# Side-chain swaps in a minibinder against a heme-binding protein

The target is a heme-binding protein from Entomomonas moraniae: MTTDNTGFTRNITSITLACAQKLAQQAEIKARQINVPVTVAVMDASCNLVLHQRMEDALQTSIHVALNKAYSAVSFKVPTYQLAELVQPGAELYGIQHNDPRLVVFGGGFPIWLDGKLVGGLGVAGGTVAQDMQVARFALKQVLSIEI

The starting design is a 94-residue minibinder: SSDALARIFRGLPDDAYDHKDPEIAKRLNAAWRKYANAPPSEFDKQKPKIIAQFAKDNGIDKDDEDKIFMLEVFADTSSNVEEFVAKAKAYLAQ

Backbone model:
Amino acid sequence: MTTDNTGFTRNITSITLACAQKLAQQAEIKARQINVPVTVAVMDASCNLVLHQRMEDALQTSIHVALNKAYSAVSFKVPTYQLAELVQPGAELYGIQHNDPRLVVFGGGFPIWLDGKLVGGLGVAGGTVAQDMQVARFALKQVLSIEI
Amino acid sequence: SSDALARIFRGLPDDAYDHKDPEIAKRLNAAWRKYANAPPSEFDKQKPKIIAQFAKDNGIDKDDEDKIFMLEVFADTSSNVEEFVAKAKAYLAQ
Repeated sequence: MTTDNTGFTRNITSITLACAQKLAQQAEIKARQINVPVTVAVMDASCNLVLHQRMEDALQTSIHVALNKAYSAVSFKVPTYQLAELVQPGAELYGIQHNDPRLVVFGGGFPIWLDGKLVGGLGVAGGTVAQDMQVARFALKQVLSIEI
Repeated sequence: SSDALARIFRGLPDDAYDHKDPEIAKRLNAAWRKYANAPPSEFDKQKPKIIAQFAKDNGIDKDDEDKIFMLEVFADTSSNVEEFVAKAKAYLAQ
């Protein structure tokens, strides 16, 4: 019996826990270097949580903000710092966060692209937006050689 | 900046617009059409020079990857020199 289900299913390439652990480790190293405690979240390509790590003294709000940054980066497939321009009054996505209250439109969330495939998202929260982005940038560069 | 958004949307893979919420997917496609075909402004063409000059004027080492990265982010999210300088100055004041 030959079964051909071409077109009925698809393969999704998603980040592993091992990769997420390395990302969180490098994020923690950078965060300690700049003396900014952070929360790190890694979501897979389907927006499922893979890893959520909070450093001691990271701001309470960083717990949910890191999750939402990772979610938003996967959902939009773009860094969250780029969403702010799109959601201004008069712009194409104005009001979009009312459609999904988890959406974050300020920096610190980054989609993770490997070989042209979206494999997950990284969110960092706890410092200023610049510090969060610098921590995320360092982690992506160190673990995956991704230049953002 | 329309040039930065155009680069981002043109760089997305072919299946980038199948977001699981169809209203979000529709709005992303609309944004793509608006921005992907926009010609670069004069500011967009001069961004590398503007960043380099701002860094020099403010004592930012060209090898300070963290600060240079943020200047690039501010340029990518600005439409003119005045907006870029305002964002970059606010960042340095932190």

Binder helices 1 and 2 and the intervening loop lie mainly against the target stretch from Ser75 to Ile96. Binder helix 4 meets target Tyr81 and the helix bearing Ala130, Met133, Gln134 and Arg137.

All structures, and the effects inferred from them, are computed rather than measured. Each mutant is built on the running best, initially the starting design, and compared with it.

## 1. Binder Tyr35

The first mutant has glutamine in place of Tyr35, which rests against target Leu86 from helix 2. For binding, the swap is predicted to be harmful. Glutamine only grazes Leu86, suggesting that this nonpolar spot needs the broader aromatic ring.

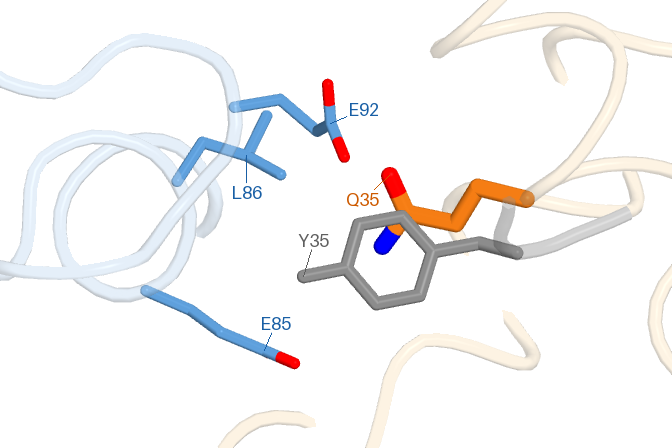
Glutamine (orange) in place of binder Tyr35 (gray), with target Glu85, Leu86 and Glu92 in blue. Throughout, dashed lines are the polar contacts of just the one model drawn; only those that persist from model to model count as bonds in the text.

## 2. Binder His19

Tyrosine goes in place of His19, a loop residue that touches target Ser75 and hydrogen-bonds to its backbone. The prediction reads as a non-event for binding, so histidine stays. Tyrosine loses the packing but keeps the hydrogen bond, which may be what matters here.

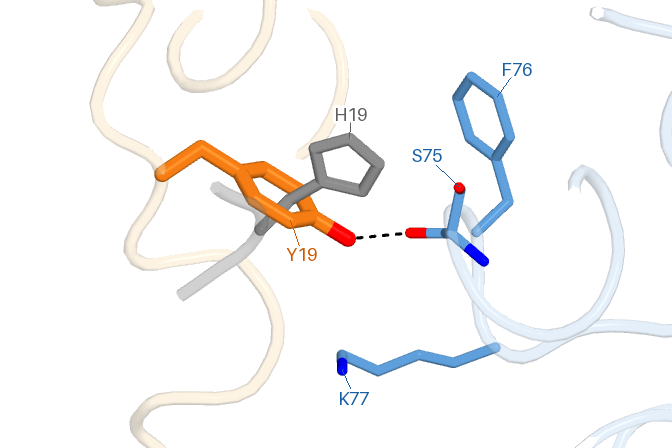
Tyrosine in place of His19, near target Ser75, Phe76 and Lys77.

## 3. Binder Arg27 and Asp76

This mutant has histidine in place of Arg27 and valine in place of Asp76. The arginine contacts target Leu93 and Ile96 and hydrogen-bonds to the Tyr94 backbone; the aspartate brushes target Tyr81 and Glu85. For the pair, predicted binding is far lower, and no reliable complex emerges. Histidine may be too short to reach that backbone, but neither swap can be blamed alone.

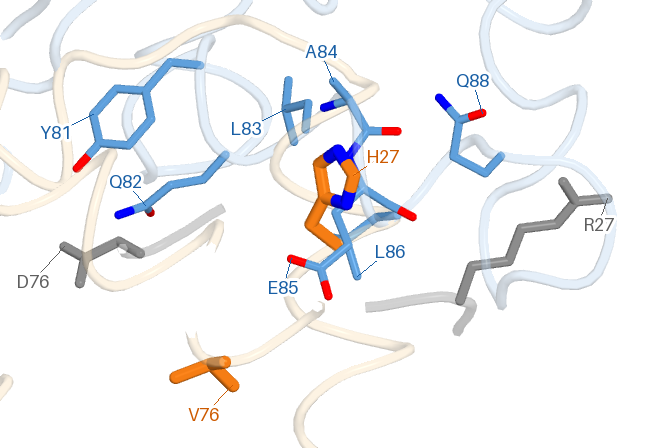
Histidine in place of Arg27 and valine in place of Asp76, overlaid on the earlier pose near target Tyr81, Glu85 and Leu86.

## 4. Binder Met70

Phenylalanine goes in place of Met70, which nestles against target Ala130, Met133 and Gln134 from helix 4. Expected affinity declines steeply from the running best. The binder's placement becomes uncertain, perhaps because a rigid ring cannot fit where flexible methionine does.

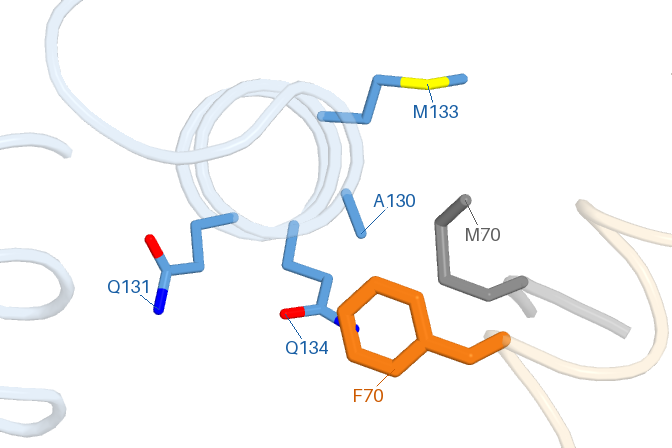
Phenylalanine in place of Met70, overlaid on the earlier pose near target Ala130, Met133 and Gln134.

## 5. Binder Lys34

Here alanine stands in place of Lys34, a helix 2 residue lying against target Glu92. Modeling suggests that the binder loses much of its affinity. It docks in no dependable way, possibly because alanine lacks both reach and positive charge beside the glutamate.

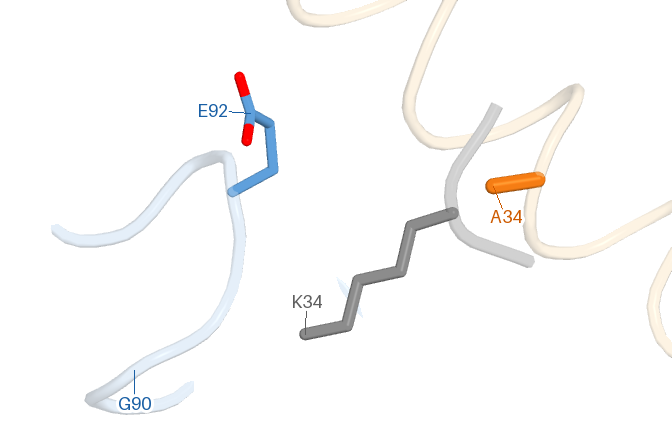
Alanine in place of Lys34, near target Gly90 and Glu92.

## 6. Binder Asp66

Serine goes in place of Asp66 on helix 4. The aspartate forms a salt bridge with target Lys30 and meets target Gln134 through packing and a backbone hydrogen bond. The swap seems to hurt predicted binding badly. No trustworthy arrangement is found; the likely cost is the salt bridge, which neutral serine cannot make.

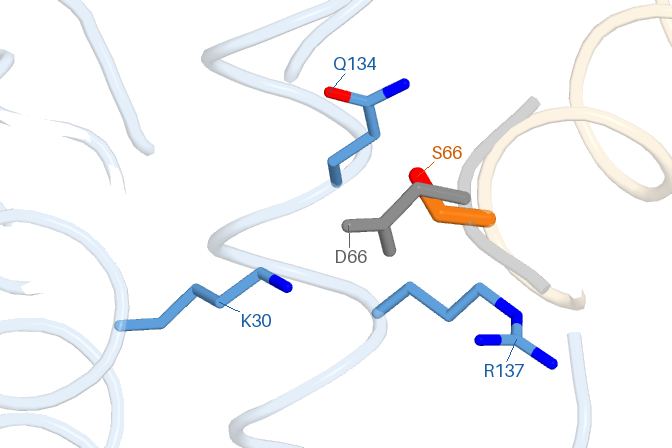
Serine in place of Asp66, overlaid on the earlier pose near target Lys30, Gln134 and Arg137.

## 7. Binder Leu12 and Phe69

Valine in place of Leu12 accompanies lysine in place of Phe69. The loop leucine skims target Lys77 and Trp113, while the helix 4 phenylalanine presses against target Met133, Arg137 and Ile148. The combination is predicted to be very harmful to binding, and leaves the contacts uncertain. A charge on a largely nonpolar patch is a plausible cause, though valine may contribute.

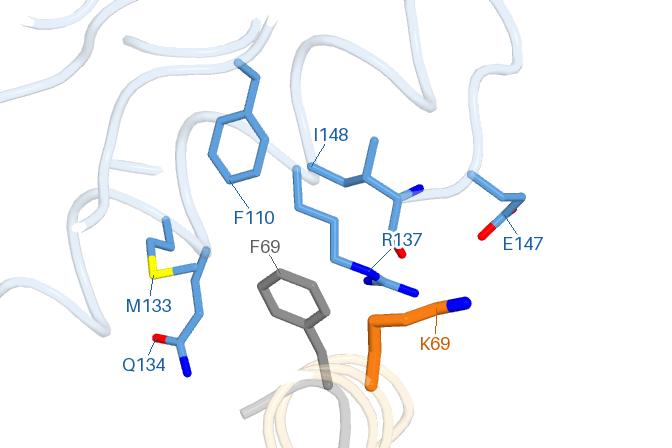
Lysine in place of Phe69, overlaid on the earlier pose near target Phe110, Met133, Arg137 and Ile148.

## 8. Binder Lys34

This mutant has glutamate in place of Lys34, the neighbor of target Glu92. The computed result amounts to a large loss for binding, with no convincing docked structure. Like charges may repel, but since alanine also fares badly, losing lysine is the simpler explanation.

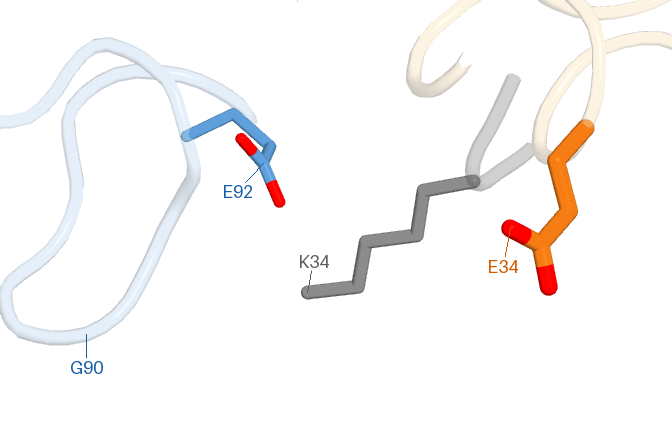
Glutamate in place of Lys34, overlaid on the earlier pose near target Gly90 and Glu92.

## 9. Binder Phe69

Arginine goes in place of Phe69, the ring covering target Met133, Arg137 and Ile148. For this swap, predicted binding is far lower, and the binder cannot be placed reliably. As with lysine, a positive side chain probably suits neither the nonpolar patch nor nearby Arg137.

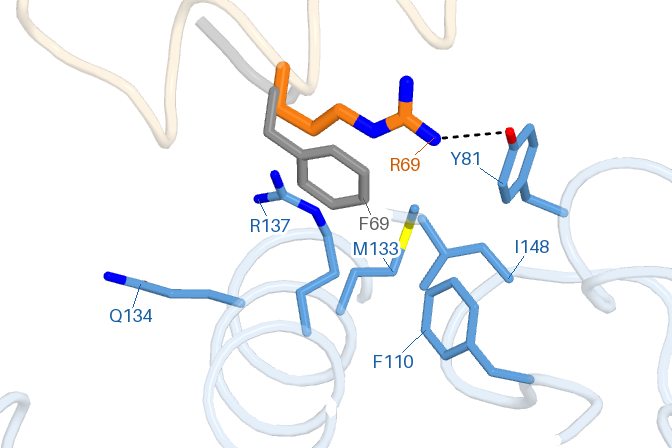
Arginine in place of Phe69, near target Phe110, Met133, Arg137 and Ile148.

## 10. Binder Glu65

Aspartate goes in place of Glu65, which forms salt bridges from helix 4 to target Arg137 and Lys141. Expected affinity improves over the running best, and the swap is carried forward. The shorter acid bridges only to Lys141, and binder Asp18 loses its bridge to target Arg10. These contacts do not explain the gain.

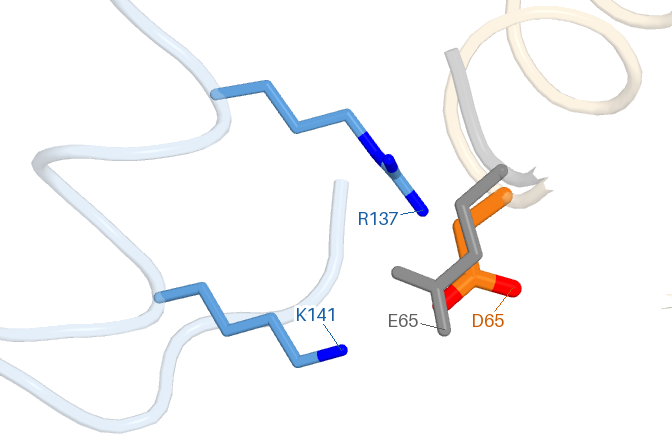
Aspartate in place of Glu65, near target Arg137 and Lys141.

## 11. Binder Leu5 and Leu28

This mutant has lysine in place of Leu5 and phenylalanine in place of Leu28. Leu5, on helix 1, touches target Glu85 and Leu86; Leu28, on helix 2, touches target Phe76 and Leu93. Modeling suggests that the binder loses affinity. The pose shifts, and phenylalanine adds target Leu86 to its contacts while lysine finds no lasting partner. Lost helix 1 packing may be responsible, but the swaps are not tested separately.

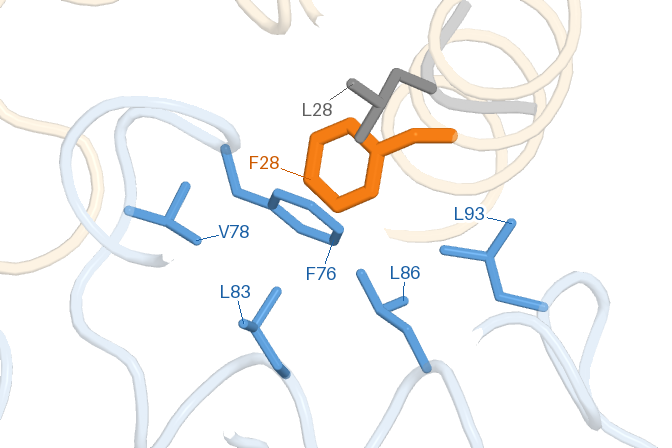
Phenylalanine in place of Leu28, near target Phe76, Leu86 and Leu93.

## 12. Binder Lys20

Phenylalanine goes in place of Lys20, a loop residue with no consistent target contact. The swap seems to help predicted binding and joins the running best. The ring settles against target Ser75 and Phe76, and binder Tyr17 gains a hydrogen bond to the Phe76 backbone. Better loop anchoring probably outweighs some lost packing on target Leu86 and Leu93.

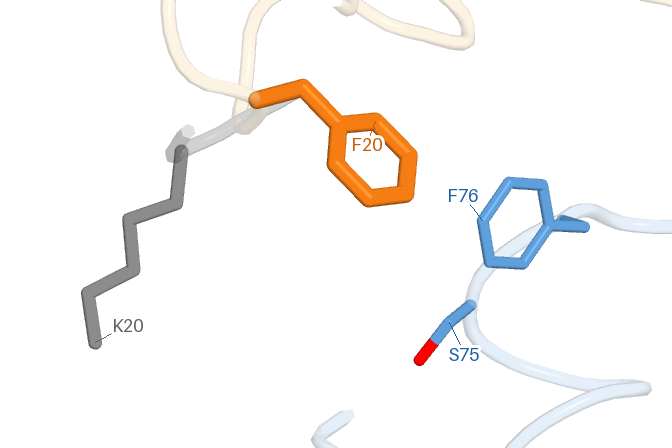
Phenylalanine in place of Lys20, near target Ser75 and Phe76.

## 13. Binder Trp32 and Asp65

Arginine in place of Trp32 comes with glutamate in place of Asp65. The helix 2 tryptophan has no persistent target contact, and in the running best the aspartate now pairs with target Arg137. The combination is predicted to be highly beneficial for binding, and both swaps are kept.

The restored glutamate bridges to target Arg137 and Lys141, binder Arg32 makes no regular contact, and binder Tyr35 gains a hydrogen bond to target Glu85. Glutamate's reach may help, yet aspartate is favored in mutant 10, so context appears to matter and neither swap earns sole credit.

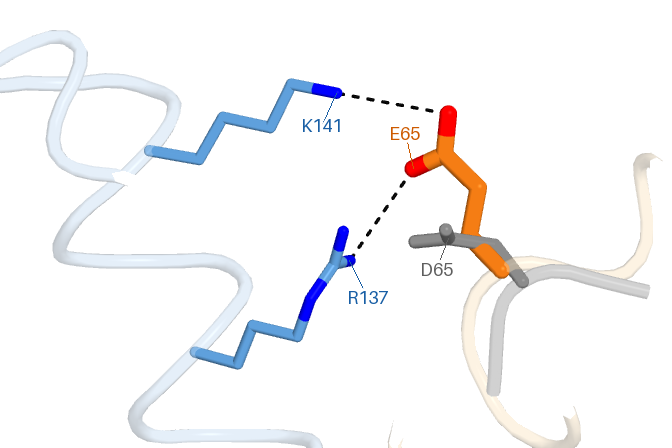
Glutamate in place of Asp65, near target Arg137 and Lys141.

## 14. Binder Ala4

Proline goes in place of Ala4, a helix 1 residue that just reaches target Gln82. The prediction reads as a large loss for binding. Proline contacts target Glu85, and binder Ile8 and Phe9 gain packing, but binder Leu5 leaves target Val78 and Gln82, and binder Leu12 leaves target Lys77. Proline's constrained backbone may reposition the helix.

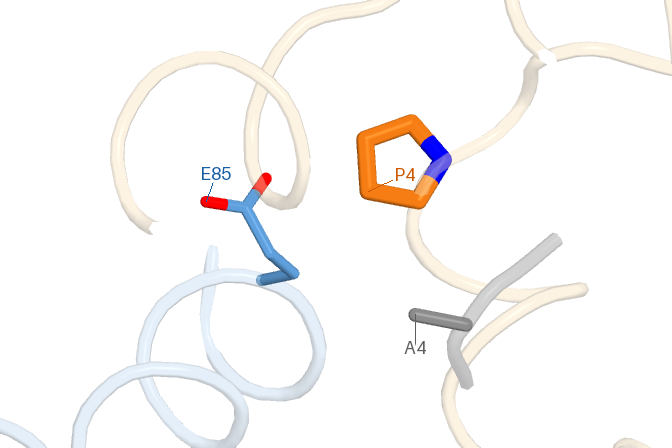
Proline in place of Ala4 near target Glu85, with the old binder overlaid on the new pose.

## 15. Binder Arg27 and Tyr35

This mutant has tyrosine in place of Arg27 and methionine in place of Tyr35. Arg27 now touches target Glu92 and hydrogen-bonds to the Tyr94 backbone; Tyr35 lies against target Glu85 and Leu86, hydrogen-bonding to the former. For the pair, predicted binding is lower. The new tyrosine contacts target Glu92 and Leu93, while methionine scarcely meets Glu85 and Leu86. Losing the hydrogen bonds and the ring at position 35 probably matters, though each swap's share is unknown.

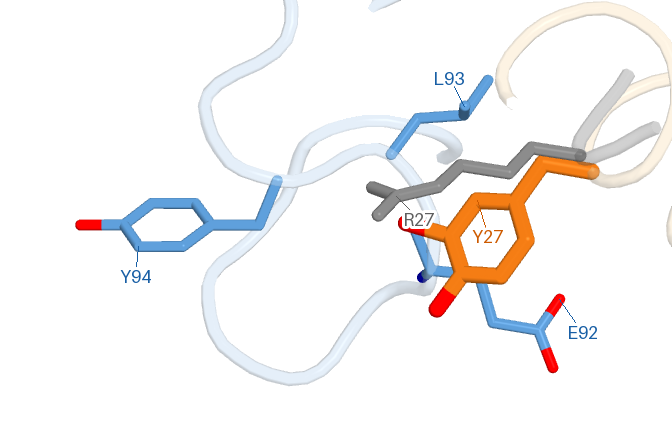
Tyrosine in place of Arg27, near target Glu92, Leu93 and Tyr94.

## What the target wants

The best design is mutant 13, predicted to bind far better than the start, with phenylalanine in place of Lys20 and arginine in place of Trp32: SSDALARIFRGLPDDAYDHFDPEIAKRLNAARRKYANAPPSEFDKQKPKIIAQFAKDNGIDKDDEDKIFMLEVFADTSSNVEEFVAKAKAYLAQ

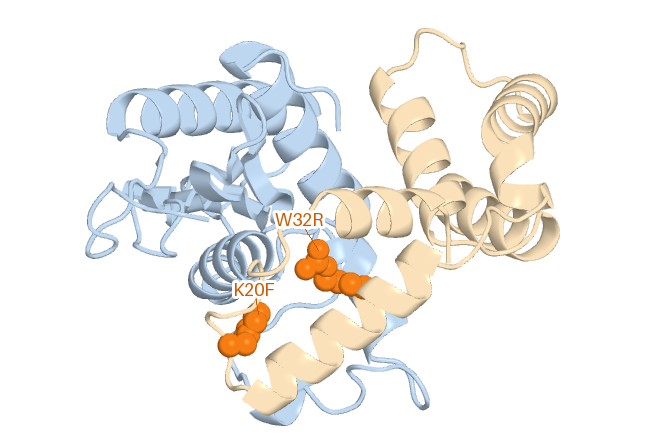
The final complex, with the target pale blue, the binder pale orange and side chains differing from the start as orange spheres.

On binder helix 4, the predictions favor nonpolar Phe69 and flexible Met70 around target Met133, with acids at 65 and 66 facing target Arg137, Lys141 and Lys30. On helix 2, they favor lysine at 34 beside target Glu92 and tyrosine at 35 over target Glu85 and Leu86. In the loop, they favor an aromatic ring at 20 against target Phe76 and accept either histidine or tyrosine at 19. Support for binder Leu5, Arg27 and Arg32 comes only from paired swaps.

The predictions argue against positive charge at binder position 69, a rigid ring at 70, proline at 4, and giving up the charge at 34 or 66 or the ring at 35.